The target was 60S ribosomal protein L23 from flowering plants (Mesangiospermae).

Target sequence: MSKRGRGGSAGNKFRMSLGLPVAATVNCADNTGAKNLYIISVKGIKGRLNRLPSACVGDMVMATVKKGKPDLRKKVMPAVIVRQRKPWRRKDGVFMYFEDNAGVIVNPKGEMKGSAITGPIGKECADLWPRIASAANAIV

Starting nanobody, numbered sequentially along the chain: EVQLVESGGGVVQPGGSLRLSCVASRIIVRYSLMAWYRQTPGNQRDWLATIDADDVTYYADSVKGRFTVSRDNAKNTVYLQMNSLRPEDTALYYCRDIDNDYWGQGTLVTVSS

Predicted complex (target, then binder):
């Protein structure tokens, strides 16, 4: 029995285009004081032959803050990707994308460190992470 | 200029243990975000463990509970204690200063069975 984030098991995510390799930098969309997040690893993904491990909307990553409040820098924190620029196809055939890549800082259970999210979050993230969904102003 | 020198690799049987060392020069590990990675042939380096300046440690799911990162500030050295080793832990292991992007040369660990 496996669990992801608070509230027990999340449903299976429809396969998505992976747009965020390790070493990518994304915006921080929460109100913690972090300005960006540098991706160290993607949870549950091992490196493949000739491929970087990569994340998409709804994936948990381990990250560090490169810009932001000093008390957040030089630490490793879990984060969840809430927006990605790389288009992905949904079940209804619609392609979705965002104008930026963004994540929010969480604890290992998927509870946000911050209290608010700037901008929309992808529905795929909201479906997997109820605490993040409740902090979002818009879910697309 | 900055050097990270890994040691302690070798051949070990499944279920065995090894302790890797990373001796740093020209940086101070106490104030650094120090990490261990590993790499198998043809694959990218995978993050394993990190220790921060507040002695907080972080682990990849694949090694949590089996590996322990620590440091000795007097020796300017970071350690990776690896227990319950499996054949899939066979890799070249690297020490890294994440913020400054310095890497060591790596030390080979082989778990044979």
């Amino acid at each position: 029995m496996s669990k992801r984030g608070r509230g027990g098991s999340a449903g299976n995510k429809f396969r998505m285009s992976l747009g965020l390799p390790v070493a990518a930098t994304v915006n921080c969309a929460d109100n913690t004081g972090a300005k960006n997040l540098y991706i160290i690893s993607v949870k549950g993904i091992k490196g493949r032959l000739n491929r970087l491990p990569s994340a998409c909307v709804g994936d948990m990553v381990m990250a560090t803050v490169k810009k932001g409040k000093p008390d957040l820098r030089k630490k490793v924190m879990p984060a969840v990707i809430v927006r990605q620029r790389k288009p992905w196809r949904r079940k209804d055939g619609v392609f979705m994308y965002f104008e930026d890549n963004a994540g929010v800082i969480v604890n290992p259970k998927g509870e946000m460190k911050g209290s608010a999210i700037t901008g929309p979050i992808g529905k795929e993230c909201a479906d997997l992470w109820p605490r993040i969904a409740s902090a979002a102003n818009a879910i697309v | 200029e900055v050097q990270l020198v890994e040691s302690g690799g070798g051949v070990v049987q499944p279920g065995g243990s090894l302790r890797l060392s990373c001796v740093a020069s020209r940086i101070i590990v106490r104030y650094s975000l120090m990490a261990w990675y590993r790499q198998t042939p043809g694959n990218q380096r995978d993050w394993l463990a990190t220790i921060d300046a507040d002695d907080v440690t972080y682990y990849a799911d694949s090694v949590k509970g089996r590996f322990t990162v620590s440091r000795d500030n007097a020796k300017n050295t970071v350690y990776l204690q690896m227990n319950s080793l499996r054949p899939e832990d066979t890799a070249l292991y690297y020490c890294r200063d994440i913020d400054n992007d310095y890497w060591g040369q790596g030390t080979l660990v082989t778990v044979s069975s």

All structures and binding effects described here were computed estimates, and only experiments could confirm them.

For the mutant with asparagine in place of the binder's Ser32 (CDR1) and valine in place of Ala53 (CDR2), predicted affinity improved. Neither old residue had held a steady contact, but Val53 packed against the target's loop residue Lys74 and Asn32 grazed it. A lysine's long hydrocarbon stem is a useful packing surface, which may explain the gain, though neither mutation was tested alone. Elsewhere, binder Leu33 reached target Thr64 and the backbone of binder Ile98 hydrogen-bonded to target Lys66, while framework Trp47 lost target Met62. This mutant became the parent, the design on which further mutations were made.

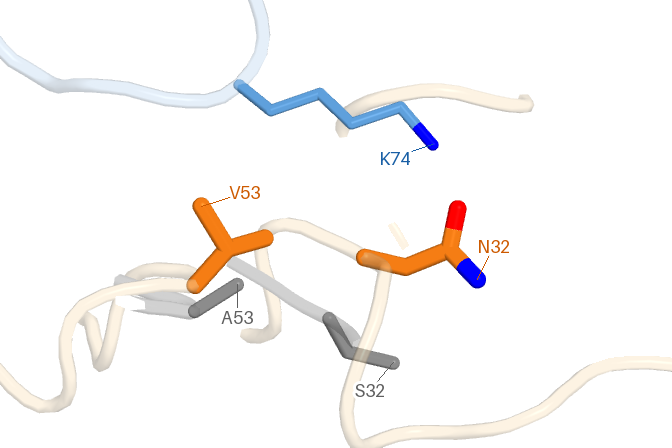
Valine in place of Ala53 and asparagine in place of Ser32 near Lys74, with old side chains gray, new ones orange and target residues blue. Dashes in these pictures mark polar contacts in a single prediction; only those that persist from model to model count as bonds in the text.

Once threonine stood in place of Tyr58 in CDR2, the binder was predicted to hold the target more tightly. Both side chains rested against target Val76, so this contact apparently needed no aromatic ring. Binder Leu33 lost its contact with target Thr64, and nothing in the contacts explained the gain. Thr58 was carried forward.

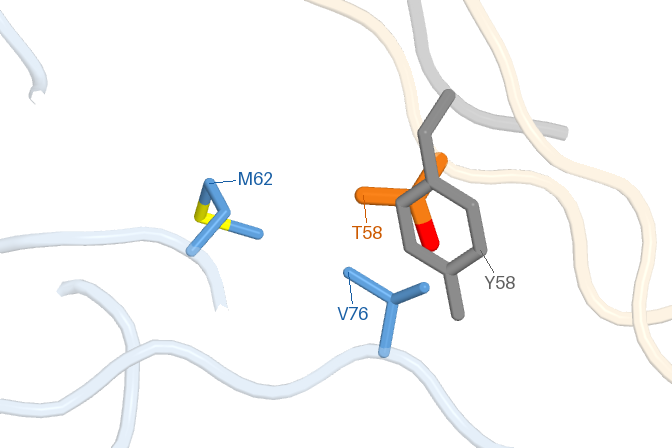
Threonine in place of Tyr58, with target Met62 and Val76.

In the mutant with arginine in place of Asn32 and aspartate in place of Thr58, modelled binding was far weaker than in the parent. No reliable binding arrangement emerged. Arginine could have been repelled by target Lys74, and aspartate would have put a charge against nonpolar Val76. Either might have been responsible, and both were dropped.

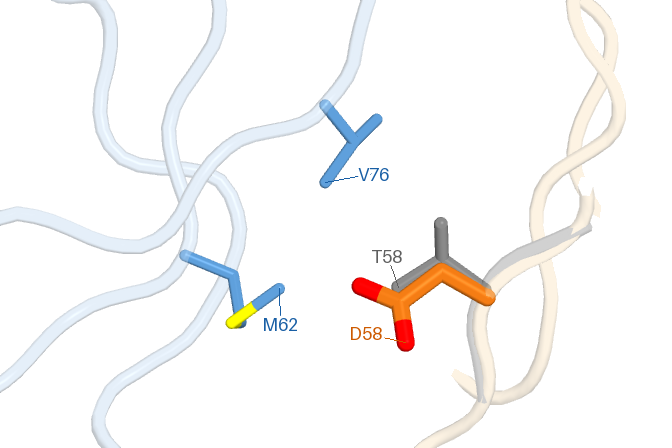
Aspartate in place of Thr58, overlaid on the parent's pose, with target Met62 and Val76.

When isoleucine was put in place of Leu33 in CDR1, the binder was expected to bind far worse. Leucine had lain against target Lys74 and Val76, whereas the mutant could not be placed with confidence. Isoleucine is just as large and hydrophobic but branches closer to the backbone, suggesting that shape mattered here. Leu33 stayed.

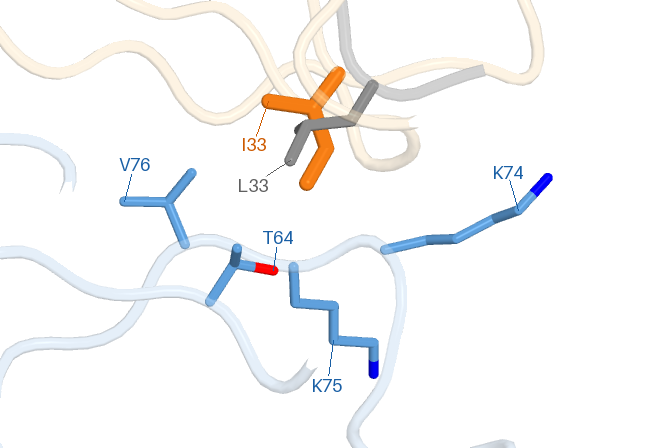
Isoleucine in place of Leu33, with target Thr64, Lys74, Lys75 and Val76.

For glutamate in place of Asp52 in CDR2, computed affinity declined sharply. Aspartate had only brushed target Lys74 and Lys75, yet its replacement left the complex uncertain. Since the charge was unchanged, the extra methylene group may have been hard to accommodate. The parent kept Asp52.

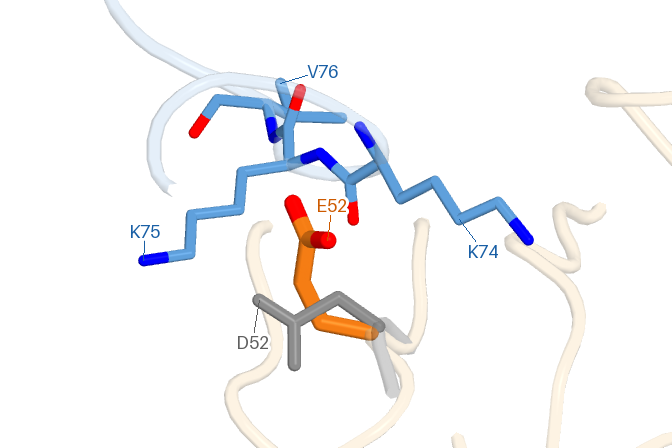
Glutamate in place of Asp52, overlaid on the parent's pose, with target Lys74, Lys75 and Val76.

With tryptophan in place of Leu33, the binder was predicted to hold the target much more loosely, and it found no dependable pose. The large, rigid indole probably could not fit where leucine had met target Lys74 and Val76. The mutation was discarded.

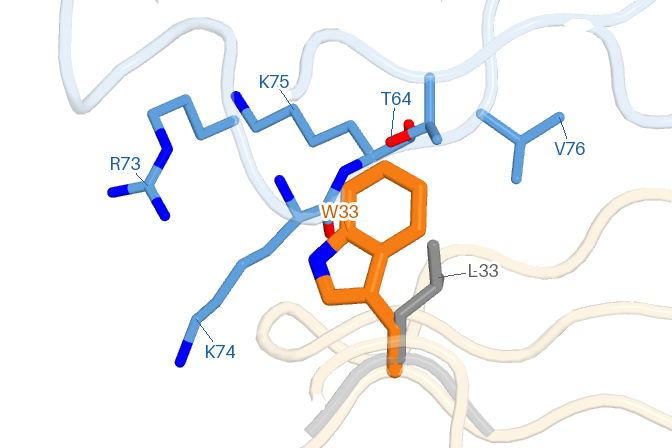
Tryptophan in place of Leu33, overlaid on the parent's pose, with target Thr64 and Arg73 through Val76.

In the mutant carrying aspartate in place of Leu33 and valine in place of Thr58, predicted binding was much weaker than in the parent. Both original residues had touched target Val76, and without them no convincing complex formed. Aspartate might seem a good partner for Lys74, but it would have given up leucine's nonpolar packing. Valine's share of the loss was unknown, and neither was kept.

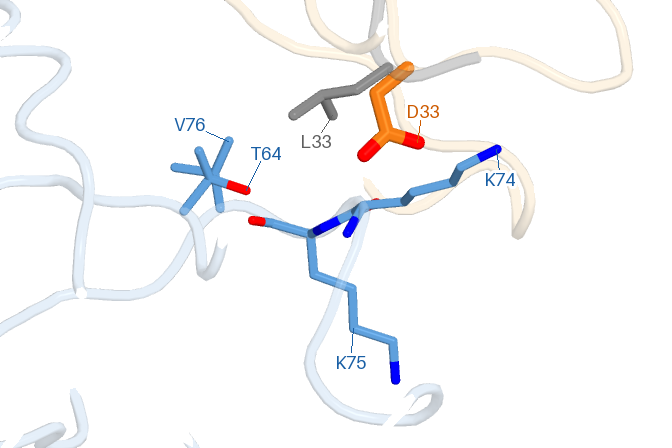
Aspartate in place of Leu33, overlaid on the parent's pose, with target Thr64, Lys74, Lys75 and Val76.

When valine in place of Thr58 was paired with glutamate in place of Asp99 in CDR3, the binder was expected to bind far worse. Thr58 had sat against target Val76 and Asp99 against Lys74, but the mutant's position was unresolved. Both mutations look mild, since one removes a hydroxyl while preserving shape and the other lengthens an acid. Their effects could not be separated, and the parent stood.

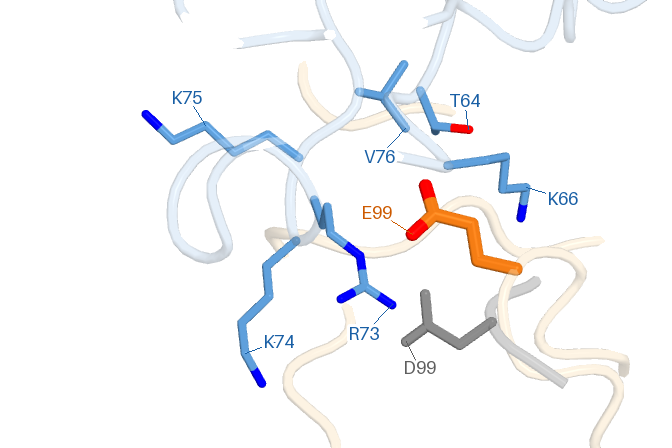
Glutamate in place of Asp99, with nearby target residues including Lys66 and Lys74.

For the mutant with glutamine in place of Asp52 and tryptophan in place of Ile98 in CDR3, predicted affinity fell steeply. No trustworthy pose remained. Glutamine, like glutamate, lengthened residue 52, and it also removed the charge near target Lys74 and Lys75. Tryptophan's bulk might have disturbed the backbone hydrogen bond from residue 98 to target Lys66. Both were set aside.

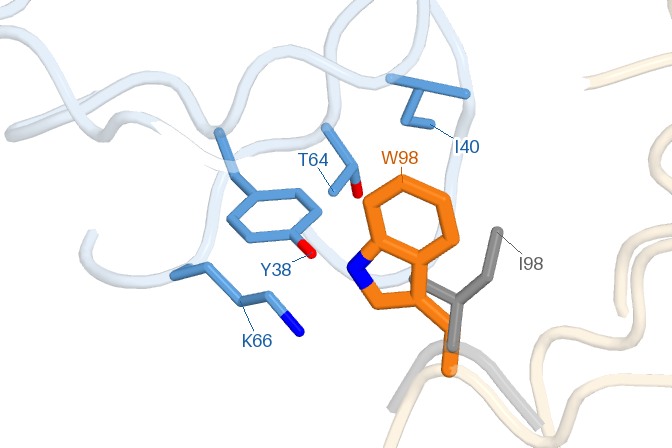
Tryptophan in place of Ile98, overlaid on the parent's pose, with target Tyr38, Ile40, Thr64 and Lys66.

Once aspartate stood in place of Tyr31 in CDR1, the binder was predicted to grip the target more tightly. Residue 31 hydrogen-bonded to target Lys74 through its backbone both before and after, while binder Leu33 and Asp52 now packed against Lys75. The added negative charge may have suited this lysine-rich loop even without a salt bridge of its own. This mutant became the parent.

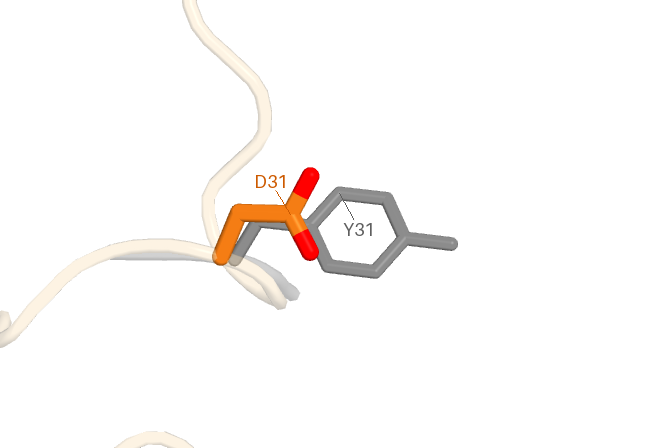
Aspartate in place of Tyr31, with no target residue close enough to be drawn.

In the mutant with phenylalanine in place of Leu33 and serine in place of Thr50 in CDR2, modelled binding was far weaker than in the parent. Leu33 had been nestled among target Thr64, Lys74, Lys75 and Val76, with Thr50 also against Val76. The mutant had no credible pose. Given the earlier results at position 33, the ring was the likelier cause, although serine was not tested separately. Neither was retained.

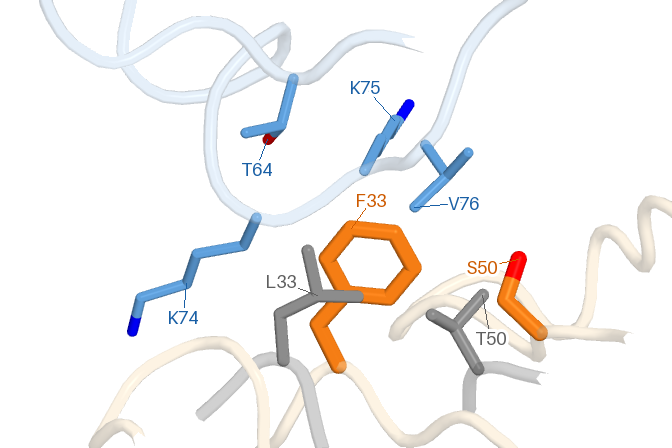
Phenylalanine in place of Leu33 and serine in place of Thr50, with target Thr64, Lys74, Lys75 and Val76.

When glutamine was put in place of Leu33 and isoleucine in place of Thr50, the binder was expected to bind much worse. The complex could not be modelled with confidence. Glutamine would have brought a polar amide into leucine's packing site, and isoleucine might have crowded target Val76. The parent was unchanged.

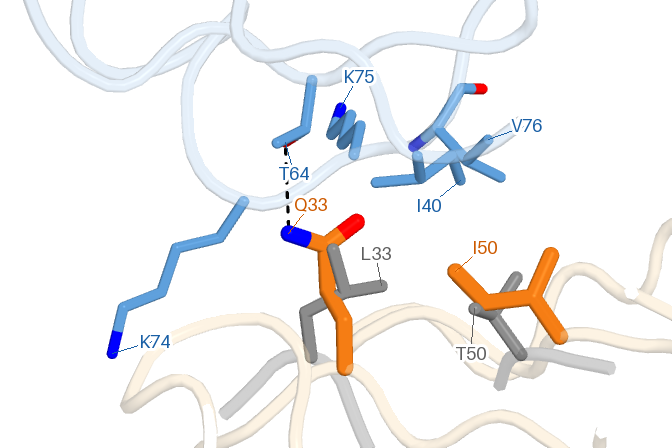
Glutamine in place of Leu33 and isoleucine in place of Thr50, with target residues including Thr64, Lys74 and Val76.

For methionine in place of Ile98, computed affinity held about steady. Like isoleucine, flexible methionine packed against Ile40 on a target strand and kept the backbone hydrogen bond to Lys66. In the binder's framework, Asp46 gained a salt bridge to target Arg51, while Gln44 lost target Leu52 and Pro53, and Asn43 lost its hydrogen bond to the backbone of target Leu49. These shifts may have cancelled out, and Ile98 stayed.

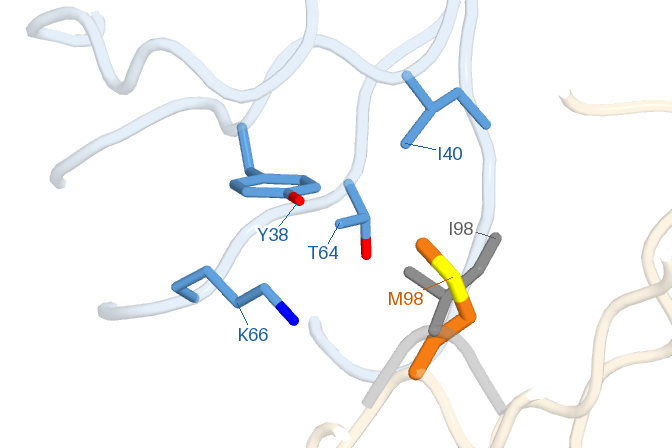
Methionine in place of Ile98, with target Tyr38, Ile40, Thr64 and Lys66.

With aspartate in place of Asn32 and serine in place of Asp99, the binder was predicted to hold the target more loosely. Asp32 turned a glancing contact with target Lys74 into a salt bridge, but Ser99 only skimmed Lys66 and Lys74, where Asp99 had packed against the latter. The binder's Leu33 also lost Lys75, Asn43 lost Leu49 and Gln44 lost Pro53. The new salt bridge apparently did not make up for these losses, and both mutations were dropped.

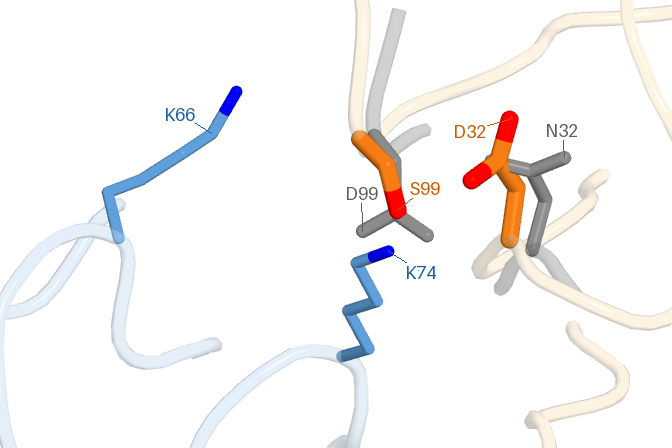
Aspartate in place of Asn32 and serine in place of Asp99, with target Lys66 and Lys74.

In the mutant with leucine in place of Asp31 and phenylalanine in place of Ile98, predicted binding was far weaker than in the parent. Both backbone hydrogen bonds survived, and Phe98 reached target Tyr38 as well as Ile40. However, the binder's Leu33, Asn43 and Gln44 again lost Lys75, Leu49 and Pro53, respectively. Removing the favorable charge or adding a rigid ring could have been costly, and neither change was kept.

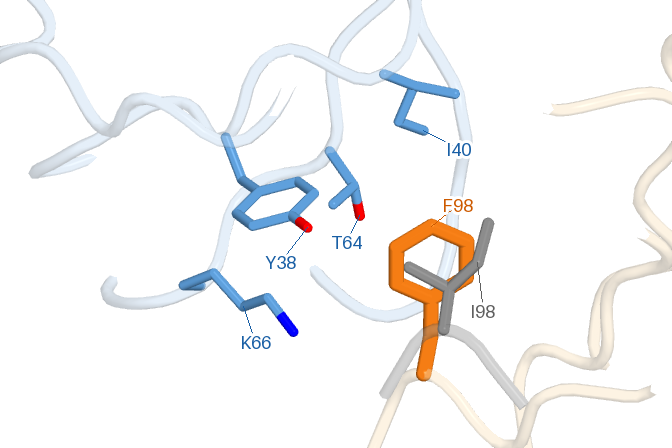
Phenylalanine in place of Ile98, with target Tyr38, Ile40, Thr64 and Lys66.

When alanine was put in place of Thr50 and glycine in place of Asp55, both in CDR2, the binder was expected to bind better. Alanine only grazed target Val76, where threonine had packed, and residue 55 had no steady contact in either form. Binder Asn43 also lost its hydrogen bond to target Leu49, so the contacts did not explain the gain. Glycine may have eased the loop's turn, or alanine relieved crowding. Both were carried forward.

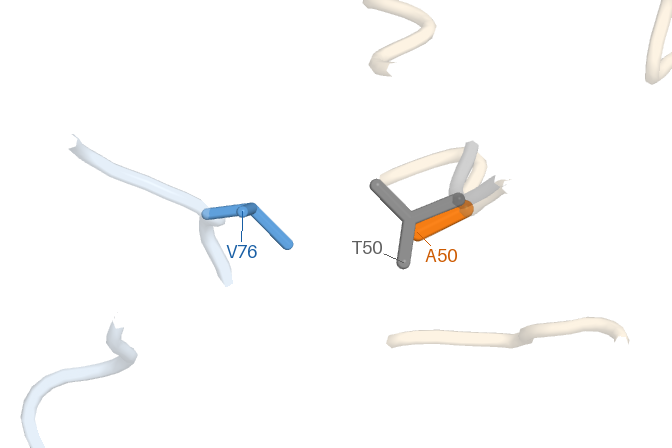
Alanine in place of Thr50, with target Val76.

For the mutant with tyrosine in place of Asn32 and glutamine in place of Asp99, predicted affinity declined greatly. Tyr32 lost asparagine's light touch on target Lys74, although Gln99 still packed there and binder Ile98 gained target Tyr38. Such modest shifts hardly accounted for the drop, but losing a negative charge beside Lys74 may have contributed. The parent stood.

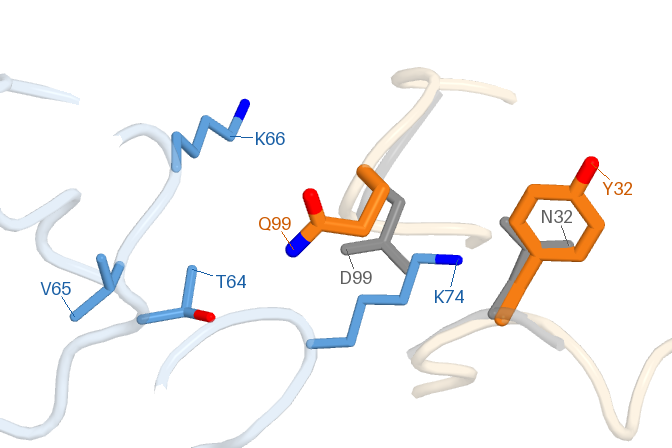
Tyrosine in place of Asn32 and glutamine in place of Asp99, with target Thr64, Val65, Lys66 and Lys74.

Once tyrosine stood in place of Asp31 and glutamine in place of Arg96 in CDR3, the binder was predicted to hold the target far more loosely. It took a different pose, losing the hydrogen bonds from residue 31 to target Lys74 and from residue 96 to target Tyr38. Tyr31 had supported its backbone bond in earlier designs, which cast suspicion on the loss of arginine without proving it responsible. Both mutations were discarded.

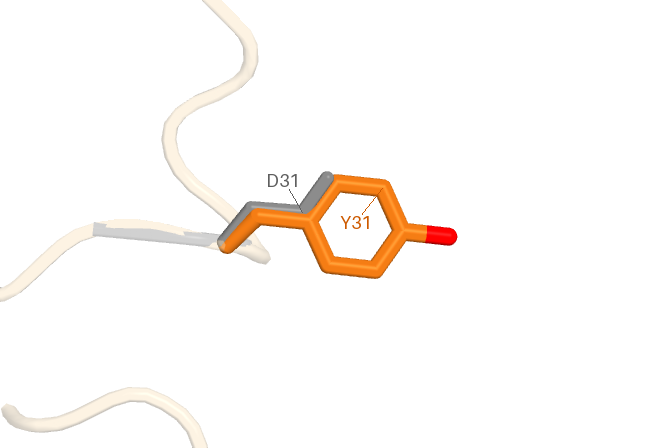
Tyrosine in place of Asp31, with the parent overlaid on the mutant's pose and no target residue close enough to be drawn.

The best design was therefore the parent carrying Asp31, Asn32, Ala50, Val53, Gly55 and Thr58. It had a confidently modelled interface and was predicted to bind far better than the starting nanobody.

Best design: EVQLVESGGGVVQPGGSLRLSCVASRIIVRDNLMAWYRQTPGNQRDWLAAIDVDGVTTYADSVKGRFTVSRDNAKNTVYLQMNSLRPEDTALYYCRDIDNDYWGQGTLVTVSS

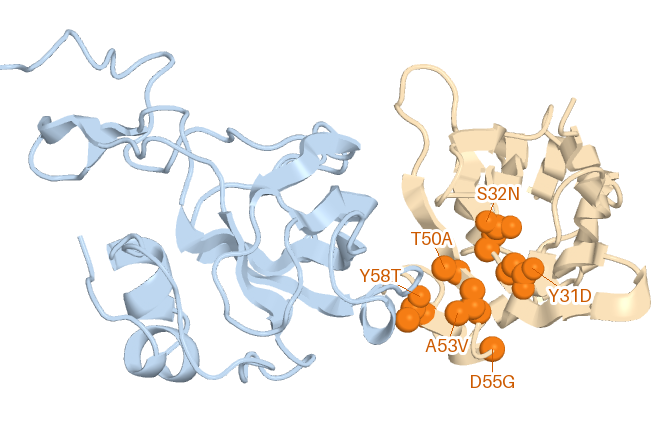
The whole final complex, with the target pale blue, the binder pale orange and side chains that differ from the start as orange spheres.

The predictions favored a binder built around the target's Lys74, Lys75 and Val76 loop. Leucine at binder position 33 fitted against all of these and Thr64, with compact Val53 on Lys74 and Thr58 on Val76. Short acidic residues surrounded the lysines: Asp31 hydrogen-bonded to Lys74 through its backbone, Asp99 packed against Lys74, Asp52 packed against Lys75, and Asp54 formed a salt bridge with Lys75. Small residues at 50 and 55 were favored as a pair.

Beyond that loop, binder Arg96 hydrogen-bonded to target Tyr38, and the backbone at 98, where isoleucine or methionine served, bonded to Lys66. The framework added Trp47 against target Ile40 and Ser41, Gln44 against Pro53, and a salt bridge from Asp61 to Lys43.

The predictions argued most clearly against replacing Leu33, even with isoleucine, and against lengthening Asp52. Paired mutations gave less certain warnings against large residues at 32, aromatic rings at 98, valine or aspartate at 58, and giving up Arg96 or Asp99. Overall, they favored closely fitting nonpolar side chains ringed by aspartates over added bulk.